# Changing a nanobody against a plant leucine-rich repeat protein

The target is a leucine-rich repeat-containing N-terminal plant-type domain-containing protein.

Target sequence: MRLLFFYVFFVGLKPSLATNILGNETDVIALLRFKESISNDPYGVLSSWNASSHFCNWHGITCSIKHQRVQQLSLQQCQLHGTISPYIGNLSFLRTLNLASNSFYGEIPGR

Starting nanobody, numbered sequentially rather than by an antibody scheme: DVQLVESGGGLVQPGGSLRLSCAASESISSWLLMAWYRQGPGEQRELVAVIYSDGGTLYADSVKGRFTISRDNAKNMVYLLMSNLRPEDTAVYYCNRFLRSPWGQGTQVTVSS

Structure prediction before any mutation:
Amino acid sequence: MRLLFFYVFFVGLKPSLATNILGNETDVIALLRFKESISNDPYGVLSSWNASSHFCNWHGITCSIKHQRVQQLSLQQCQLHGTISPYIGNLSFLRTLNLASNSFYGEIPGR
Amino acid sequence: DVQLVESGGGLVQPGGSLRLSCAASESISSWLLMAWYRQGPGEQRELVAVIYSDGGTLYADSVKGRFTISRDNAKNMVYLLMSNLRPEDTAVYYCNRFLRSPWGQGTQVTVSS
């Protein structure tokens, strides 16, 4: 039941990749590089960041409707540990970044 | 449209090795990433490994240290070298740019004693 519902939901909401292939690749690479820099994810919030769904359906990600580009990355209070990947700077449509109440260390990338 | 053809699957015993190949119908040199996915019986398709255009790689935790992704841009090929195979690696394996239709037919890997 849960798996079938998940499949139907993804099929019905999956955006067309043909409309922005380069932007889509740039955004997904930035998000995957960000996931790489996380050394501990005790609540498993990044487990939804996987190939079974488009990144616009990943936990903490909100995309612009018109462009299907990452507009918001919000992962507050997730007890994430690690560094913040500089690749986040490649999210050129990002308007909101909220990583508050986590255990990140090292330098914070620009904007 | 781009055609991707997976090959190299088969039946192998636990601890064995296989090399999967992915042939693309067009040049892959401008692609920013390529990935291998797998789908086990009754499971969702999951990301196994990624190779970026700069040569960087990412692996699922379940395959780290056992699988190696590589690409040969001159031959338009992406490879997945799988070693120390386990029964839980049994799946249909697909290559893809990233969730981009159409998917290939995949290649079956079965790890069984």
């Amino acid at each position: 039941m849960r798996l079938l519902f998940f499949y139907v939901f993804f099929v019905g909401l999956k955006p067309s990749l043909a409309t922005n292939i380069l932007g889509n690749e740039t955004d997904v690479i930035a998000l995957l590089r960000f996931k790489e820099s996380i050394s501990n994810d005790p609540y498993g919030v990044l487990s939804s960041w996987n190939a079974s769904s488009h990144f616009c359906n990943w936990h903490g990600i909100t995309c612009s409707i018109k462009h299907q580009r990452v507009q918001q990355l919000s992962l507050q209070q997730c007890q994430l540990h690690g560094t913040i990947s500089p690749y986040i700077g490649n999210l050129s449509f990002l308007r909101t970044l909220n990583l508050a109440s986590n255990s990140f260390y090292g330098e914070i990338p620009g904007r | 449209d781009v055609q991707l053809v997976e090959s190299g699957g088969g039946l192998v015993q636990p601890g064995g090795s296989l090399r999967l190949s992915c042939a693309a119908s067009e040049s892959i040199s401008s692609w920013l990433l390529m990935a291998w996915y797998r789908q086990g019986p009754g499971e969702q398709r999951e990301l196994v490994a990624v190779i970026y255009s700069d040569g960087g790689t990412l692996y699922a935790d379940s395959v780290k240290g056992r699988f190696t992704i590589s690409r040969d841009n001159a031959k338009n090929m992406v490879y997945l070298l799988m070693s120390n195979l386990r029964p839980e690696d049994t799946a249909v394996y697909y290559c893809n740019r990233f969730l981009r239709s159409p998917w290939g037919q995949g290649t079956q890997v079965t790890v069984s004693s």

All structures and binding effects here are computed predictions, not measurements.

## Step 1: R97N

The binder's R97, in CDR3, lies against target E25 and forms a salt bridge with it. The thing to know about R97N is that it is predicted to weaken the interaction. The variant cannot be placed reliably, but a short, neutral asparagine presumably gives up the charge pairing. The starting design remains the current lead.

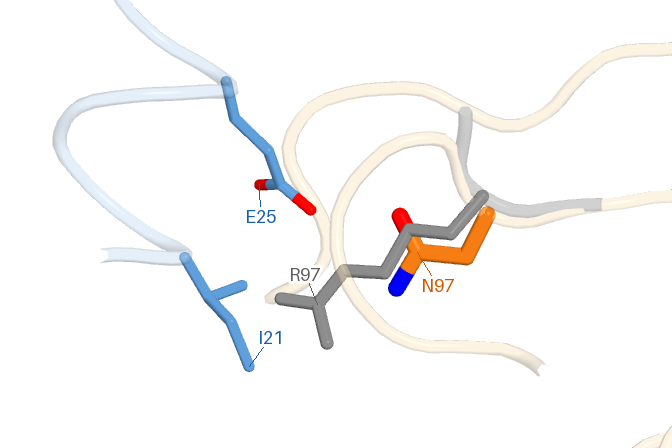
R97N overlaid on the earlier pose, with the old side chain gray, the new one orange, and target I21 and E25 blue. Only one of the repeated predictions is pictured each time, with dashes for its possible hydrogen bonds; the text follows the consensus of the predictions, so the two can differ.

## Step 2: L32H

In CDR1, binder L32 touches target E25 and I29, with a backbone hydrogen bond to E25. Should L32H be adopted, the target is expected to be held more weakly. No dependable pose emerges; a polar ring may suit the greasy I29 less well than leucine does.

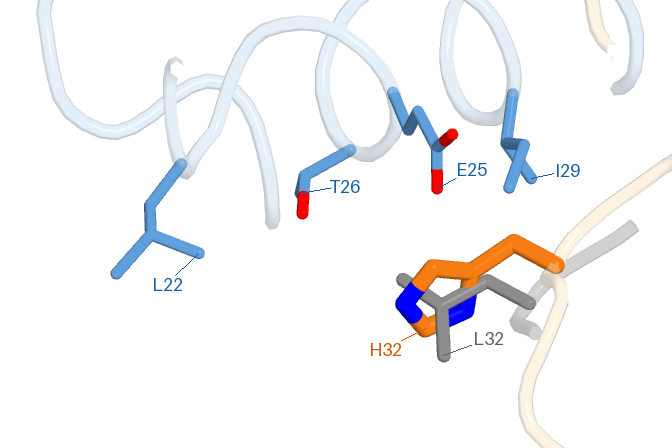
L32H beside target E25, T26 and I29.

## Step 3: L32Y

The same leucine, against target E25 and I29, now becomes tyrosine. Predicted binding is diminished. The new contacts are uncertain, though the two results suggest that rings fit poorly here.

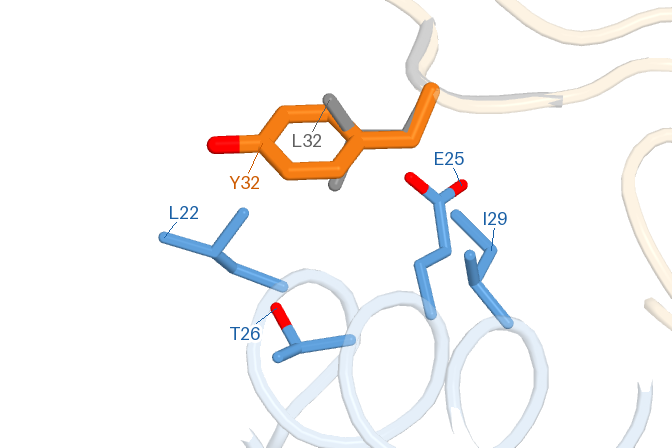
L32Y overlaid on the earlier pose, near target E25, T26 and I29.

## Step 4: L33Y

The binder's neighbouring L33 also rests on target I29. The binder bearing L33Y is predicted to stick worse than the current lead. Its placement is unresolved, so crowding by the larger ring is only a possibility.

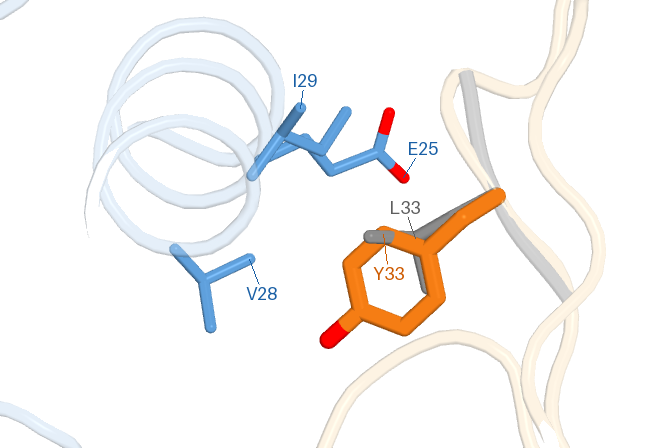
L33Y overlaid on the earlier pose, near target E25, V28 and I29.

## Step 5: L33Y/L58Y/L99S

Three binder leucines change: L33 touches target I29, L58 in CDR2 meets target L32 and E36, and L99 in CDR3 meets target A51 and S53. In this binder, L33Y/L58Y/L99S reduces predicted binding. There is no trustworthy pose, and since L33Y is unfavourable alone, the other two changes cannot be judged.

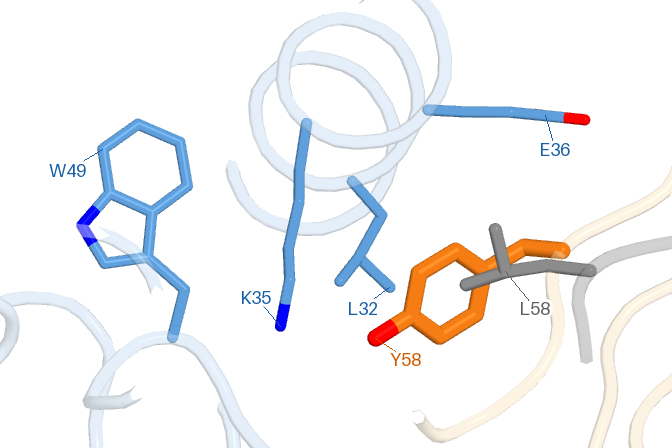
L58Y beside target L32, K35, E36 and W49.

## Step 6: Y52E

The binder's Y52, in CDR2, lies across target I29 and R33. The Y52E variant is modelled to engage the target less strongly than the current lead. Glutamate might seem a natural partner for R33, but no reliable structure supports that pairing. Losing the ring's broad surface probably matters more.

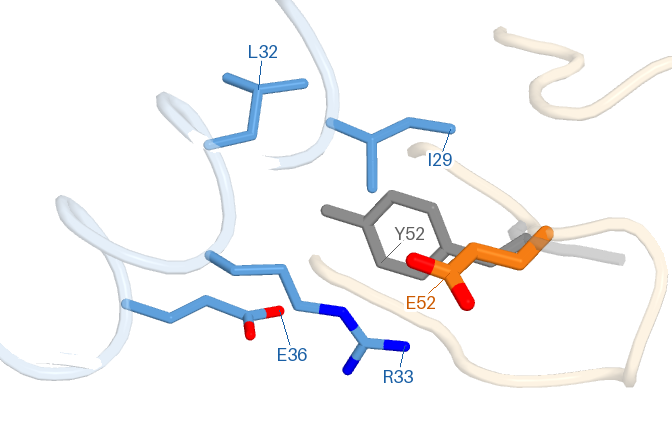
Y52E overlaid on the earlier pose, near target I29, R33 and E36.

## Step 7: W31F

The binder's W31, in CDR1, only grazes target E25. The thing to know about W31F is that it strengthens the predicted interaction. The smaller F31 makes no lasting target contact, so contacts do not explain the gain. W31F is carried forward into the current lead.

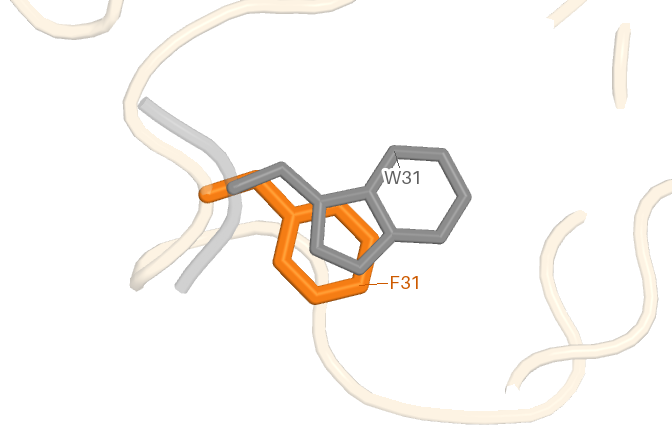
W31F, with no target residue close enough to draw.

## Step 8: Y52L/R97H/L99Y

In the current lead, binder Y52 touches target I29 and R33 and hydrogen-bonds to E36. Binder R97 pairs with target E25, while binder L99 lies against target S52 and S53. Should Y52L/R97H/L99Y be adopted, the target is expected to be held far more weakly. No clear binding mode appears. Removing a ring, a hydrogen bond and a charge together could account for this, but their shares are unknown.

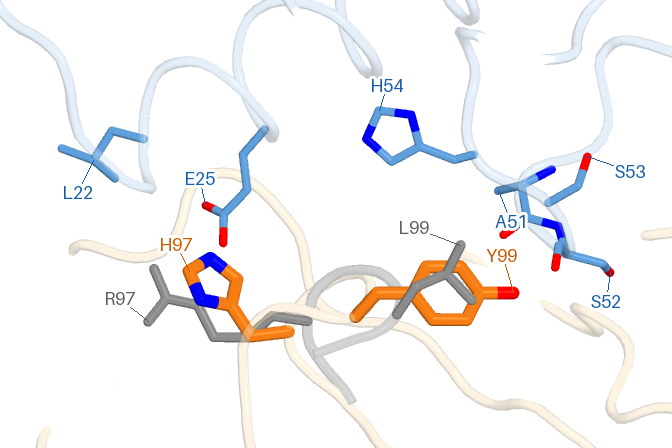
L99Y and R97H overlaid on the earlier pose, near target E25, S52 and S53.

## Step 9: Y52F

This change keeps the binder ring that meets target I29 and R33 and removes the hydroxyl available to E36. With Y52F, computed binding is greatly diminished. The variant's position is uncertain, but the E36 hydrogen bond seems important in this particular sequence background.

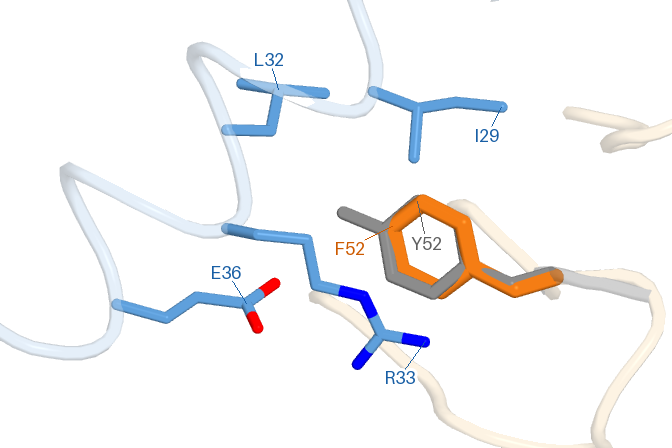
Y52F overlaid on the earlier pose, near target I29, R33 and E36.

## Step 10: T57K

The binder's T57, in CDR2, just brushes target E36. The binder bearing T57K is predicted to stick about as well as the current lead. K57 finds no steady partner, which probably explains why its charge adds nothing. The change is not kept.

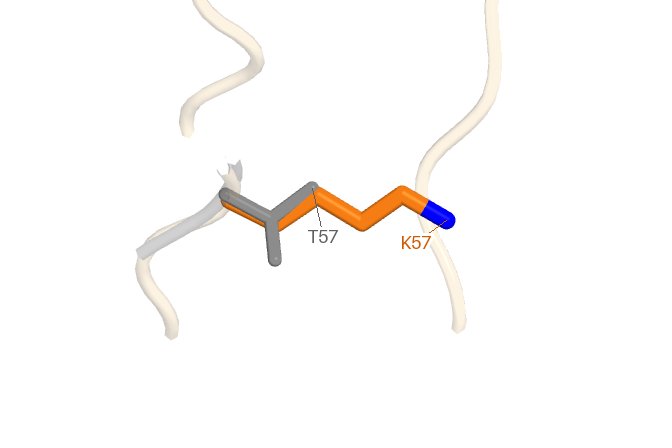
T57K, with no target residue near enough to show.

## Step 11: Y52V/L99S/R100N

Binder Y52 contacts target I29, R33 and E36, and binder L99 contacts target S52 and S53. In CDR3, R100 lies on target I21 and forms a salt bridge with E25. Here, Y52V/L99S/R100N reduces modelled binding. The nanobody sits differently: V52 retains only target I29, S99 skims target A18, N20 and E25, and N100 grazes target L17. The shorter side chains together appear to offer too little contact.

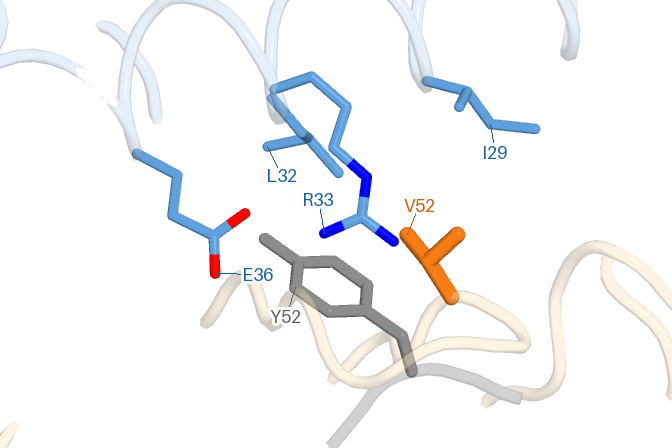
Y52V beside target I29, L32, R33 and E36.

## Step 12: L99E

Binder L99, against target S52 and S53, now changes alone. The L99E variant is predicted to engage the target less strongly than the current lead. Its contacts cannot be assigned, but a negative charge may be costly to bury against this uncharged stretch of loop.

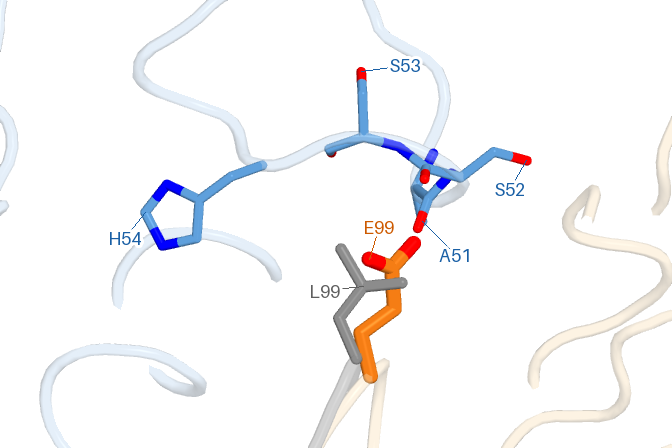
L99E overlaid on the earlier pose, near target A51, S52 and S53.

## Step 13: L32N/Y52E/D54F

Binder L32 touches target E25 and I29, binder Y52 meets target I29, R33 and E36, and D54 in CDR2 forms a salt bridge with that R33. Taken together, L32N/Y52E/D54F greatly weakens the predicted interaction. No credible pose results. Y52E is already unfavourable alone, and losing the leucine and the salt bridge plausibly compounds it.

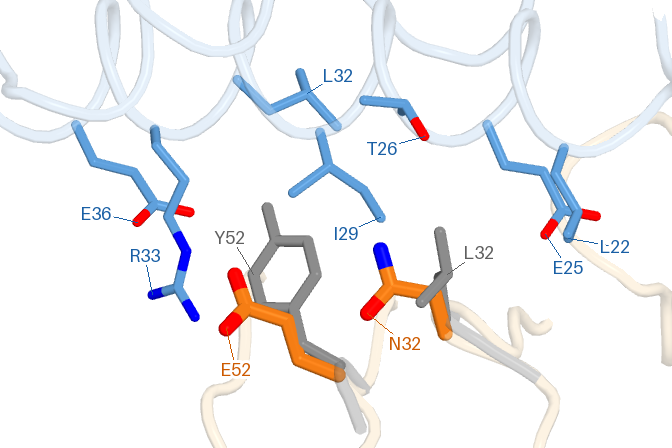
Y52E and L32N overlaid on the earlier pose, near target E25, I29, R33 and E36.

## Step 14: F98W

The binder's F98, in CDR3, sits among target N24, V28, A51, H54 and F55. With F98W adopted, the target is expected to be held more tightly. W98 keeps target V28 and A51 and reaches L32 and W58, suggesting that the larger ring better fills a hydrophobic space between helix and loop.

Elsewhere, binder D54 gains a hydrogen bond to target Y87, and binder L99 meets target A51. Binder L33 loses contact with target E25, while framework residues Y37 and L47 lose, respectively, a hydrogen bond and packing with target A51. F98W joins W31F in the current lead.

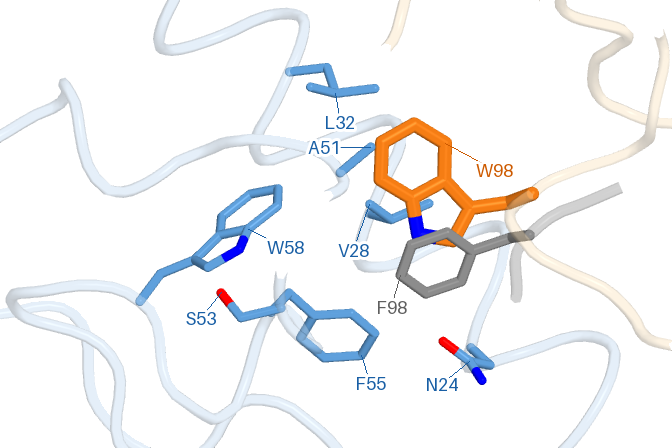
F98W among target V28, L32, A51 and W58.

## Step 15: L32R/Y52F/L99Q

Binder L32 rests on target E25 and I29, and binder L99 on target A51. Binder Y52 covers target I29 and R33 and hydrogen-bonds to E36. For L32R/Y52F/L99Q, predicted binding is enhanced, and all three changes are kept.

R32 touches target T26 and I29 and hydrogen-bonds to T26. F52 lies against target L32, R33 and E36, and Q99 touches target A51 and hydrogen-bonds to its backbone. Binder Q44 and L58 pick up target S52 and K35, respectively, while binder D54 loses its bond to target Y87 and binder R97 its salt bridge to target E25.

Arginine and glutamine may work because they combine packing with polar tips, though neither is tested alone. Y52F is strongly unfavourable in step 9, so its effect likely depends on the surrounding residues.

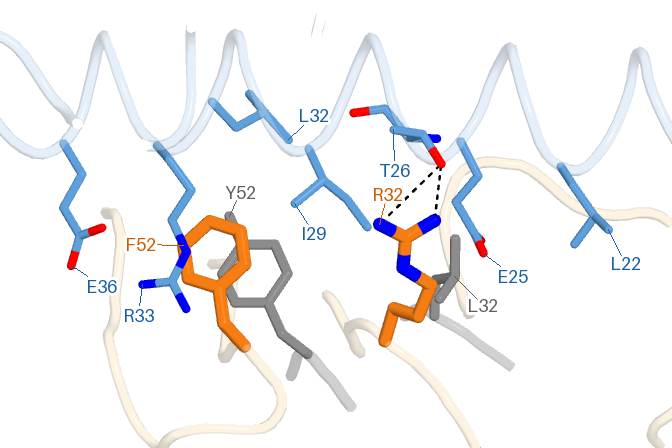
Y52F and L32R beside target T26, I29, L32, R33 and E36.

## Step 16: R32I/F52L/L58R

Binder R32 contacts target T26 and I29, binder F52 meets target L32, R33 and E36, and binder L58 touches target L32 and K35. The binder bearing R32I/F52L/L58R is predicted to stick far worse than the current lead, which stays. Without a reliable structure, the lost T26 hydrogen bond, the missing ring and a positive charge near K35 all remain possible causes.

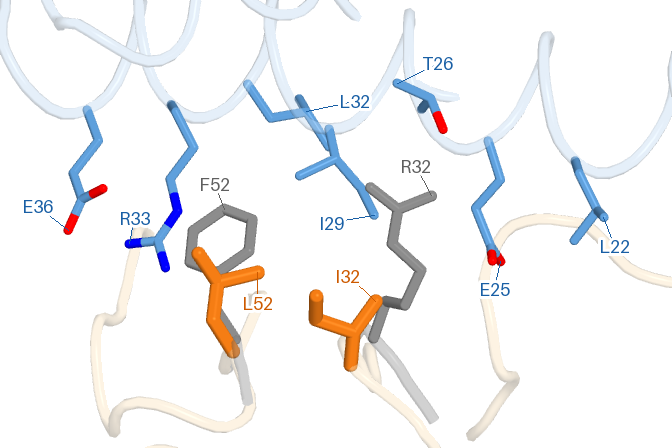
R32I and F52L overlaid on the earlier pose, near target T26, I29, L32 and R33.

## What this target wants from a binder

The best design comes from step 15 and carries W31F/L32R/Y52F/F98W/L99Q. It is predicted to bind far better than the start, with moderate confidence in its modelled interface.

Final sequence: DVQLVESGGGLVQPGGSLRLSCAASESISSFRLMAWYRQGPGEQRELVAVIFSDGGTLYADSVKGRFTISRDNAKNMVYLLMSNLRPEDTAVYYCNRWQRSPWGQGTQVTVSS

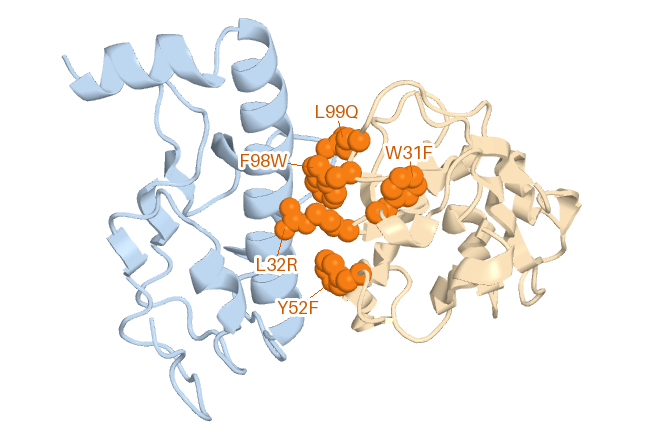
The final complex, with the target pale blue, the binder pale orange and side chains that differ from the start as orange spheres.

The predictions favor aromatic residues at two binder positions: tryptophan at 98, against target V28, L32, A51 and W58, and a ring at 52, along the target helix near R33. Binder leucines 33 and 58 extend this packing. Phenylalanine is preferred to tryptophan at 31, for reasons the contacts do not reveal.

Around this core, the favored design pairs binder D54 with target R33 and binder R100 with target E25. Long polar side chains, R32 and Q99, hydrogen-bond to target T26 and the A51 backbone, though they are supported only as a set with F52.

The predictions disfavor histidine or tyrosine at binder position 32, tyrosine at 33, asparagine at 97, glutamate at 52 or 99, and Y52F without its accompanying changes. Every variant lacking an aromatic ring at 52 is predicted to bind more weakly.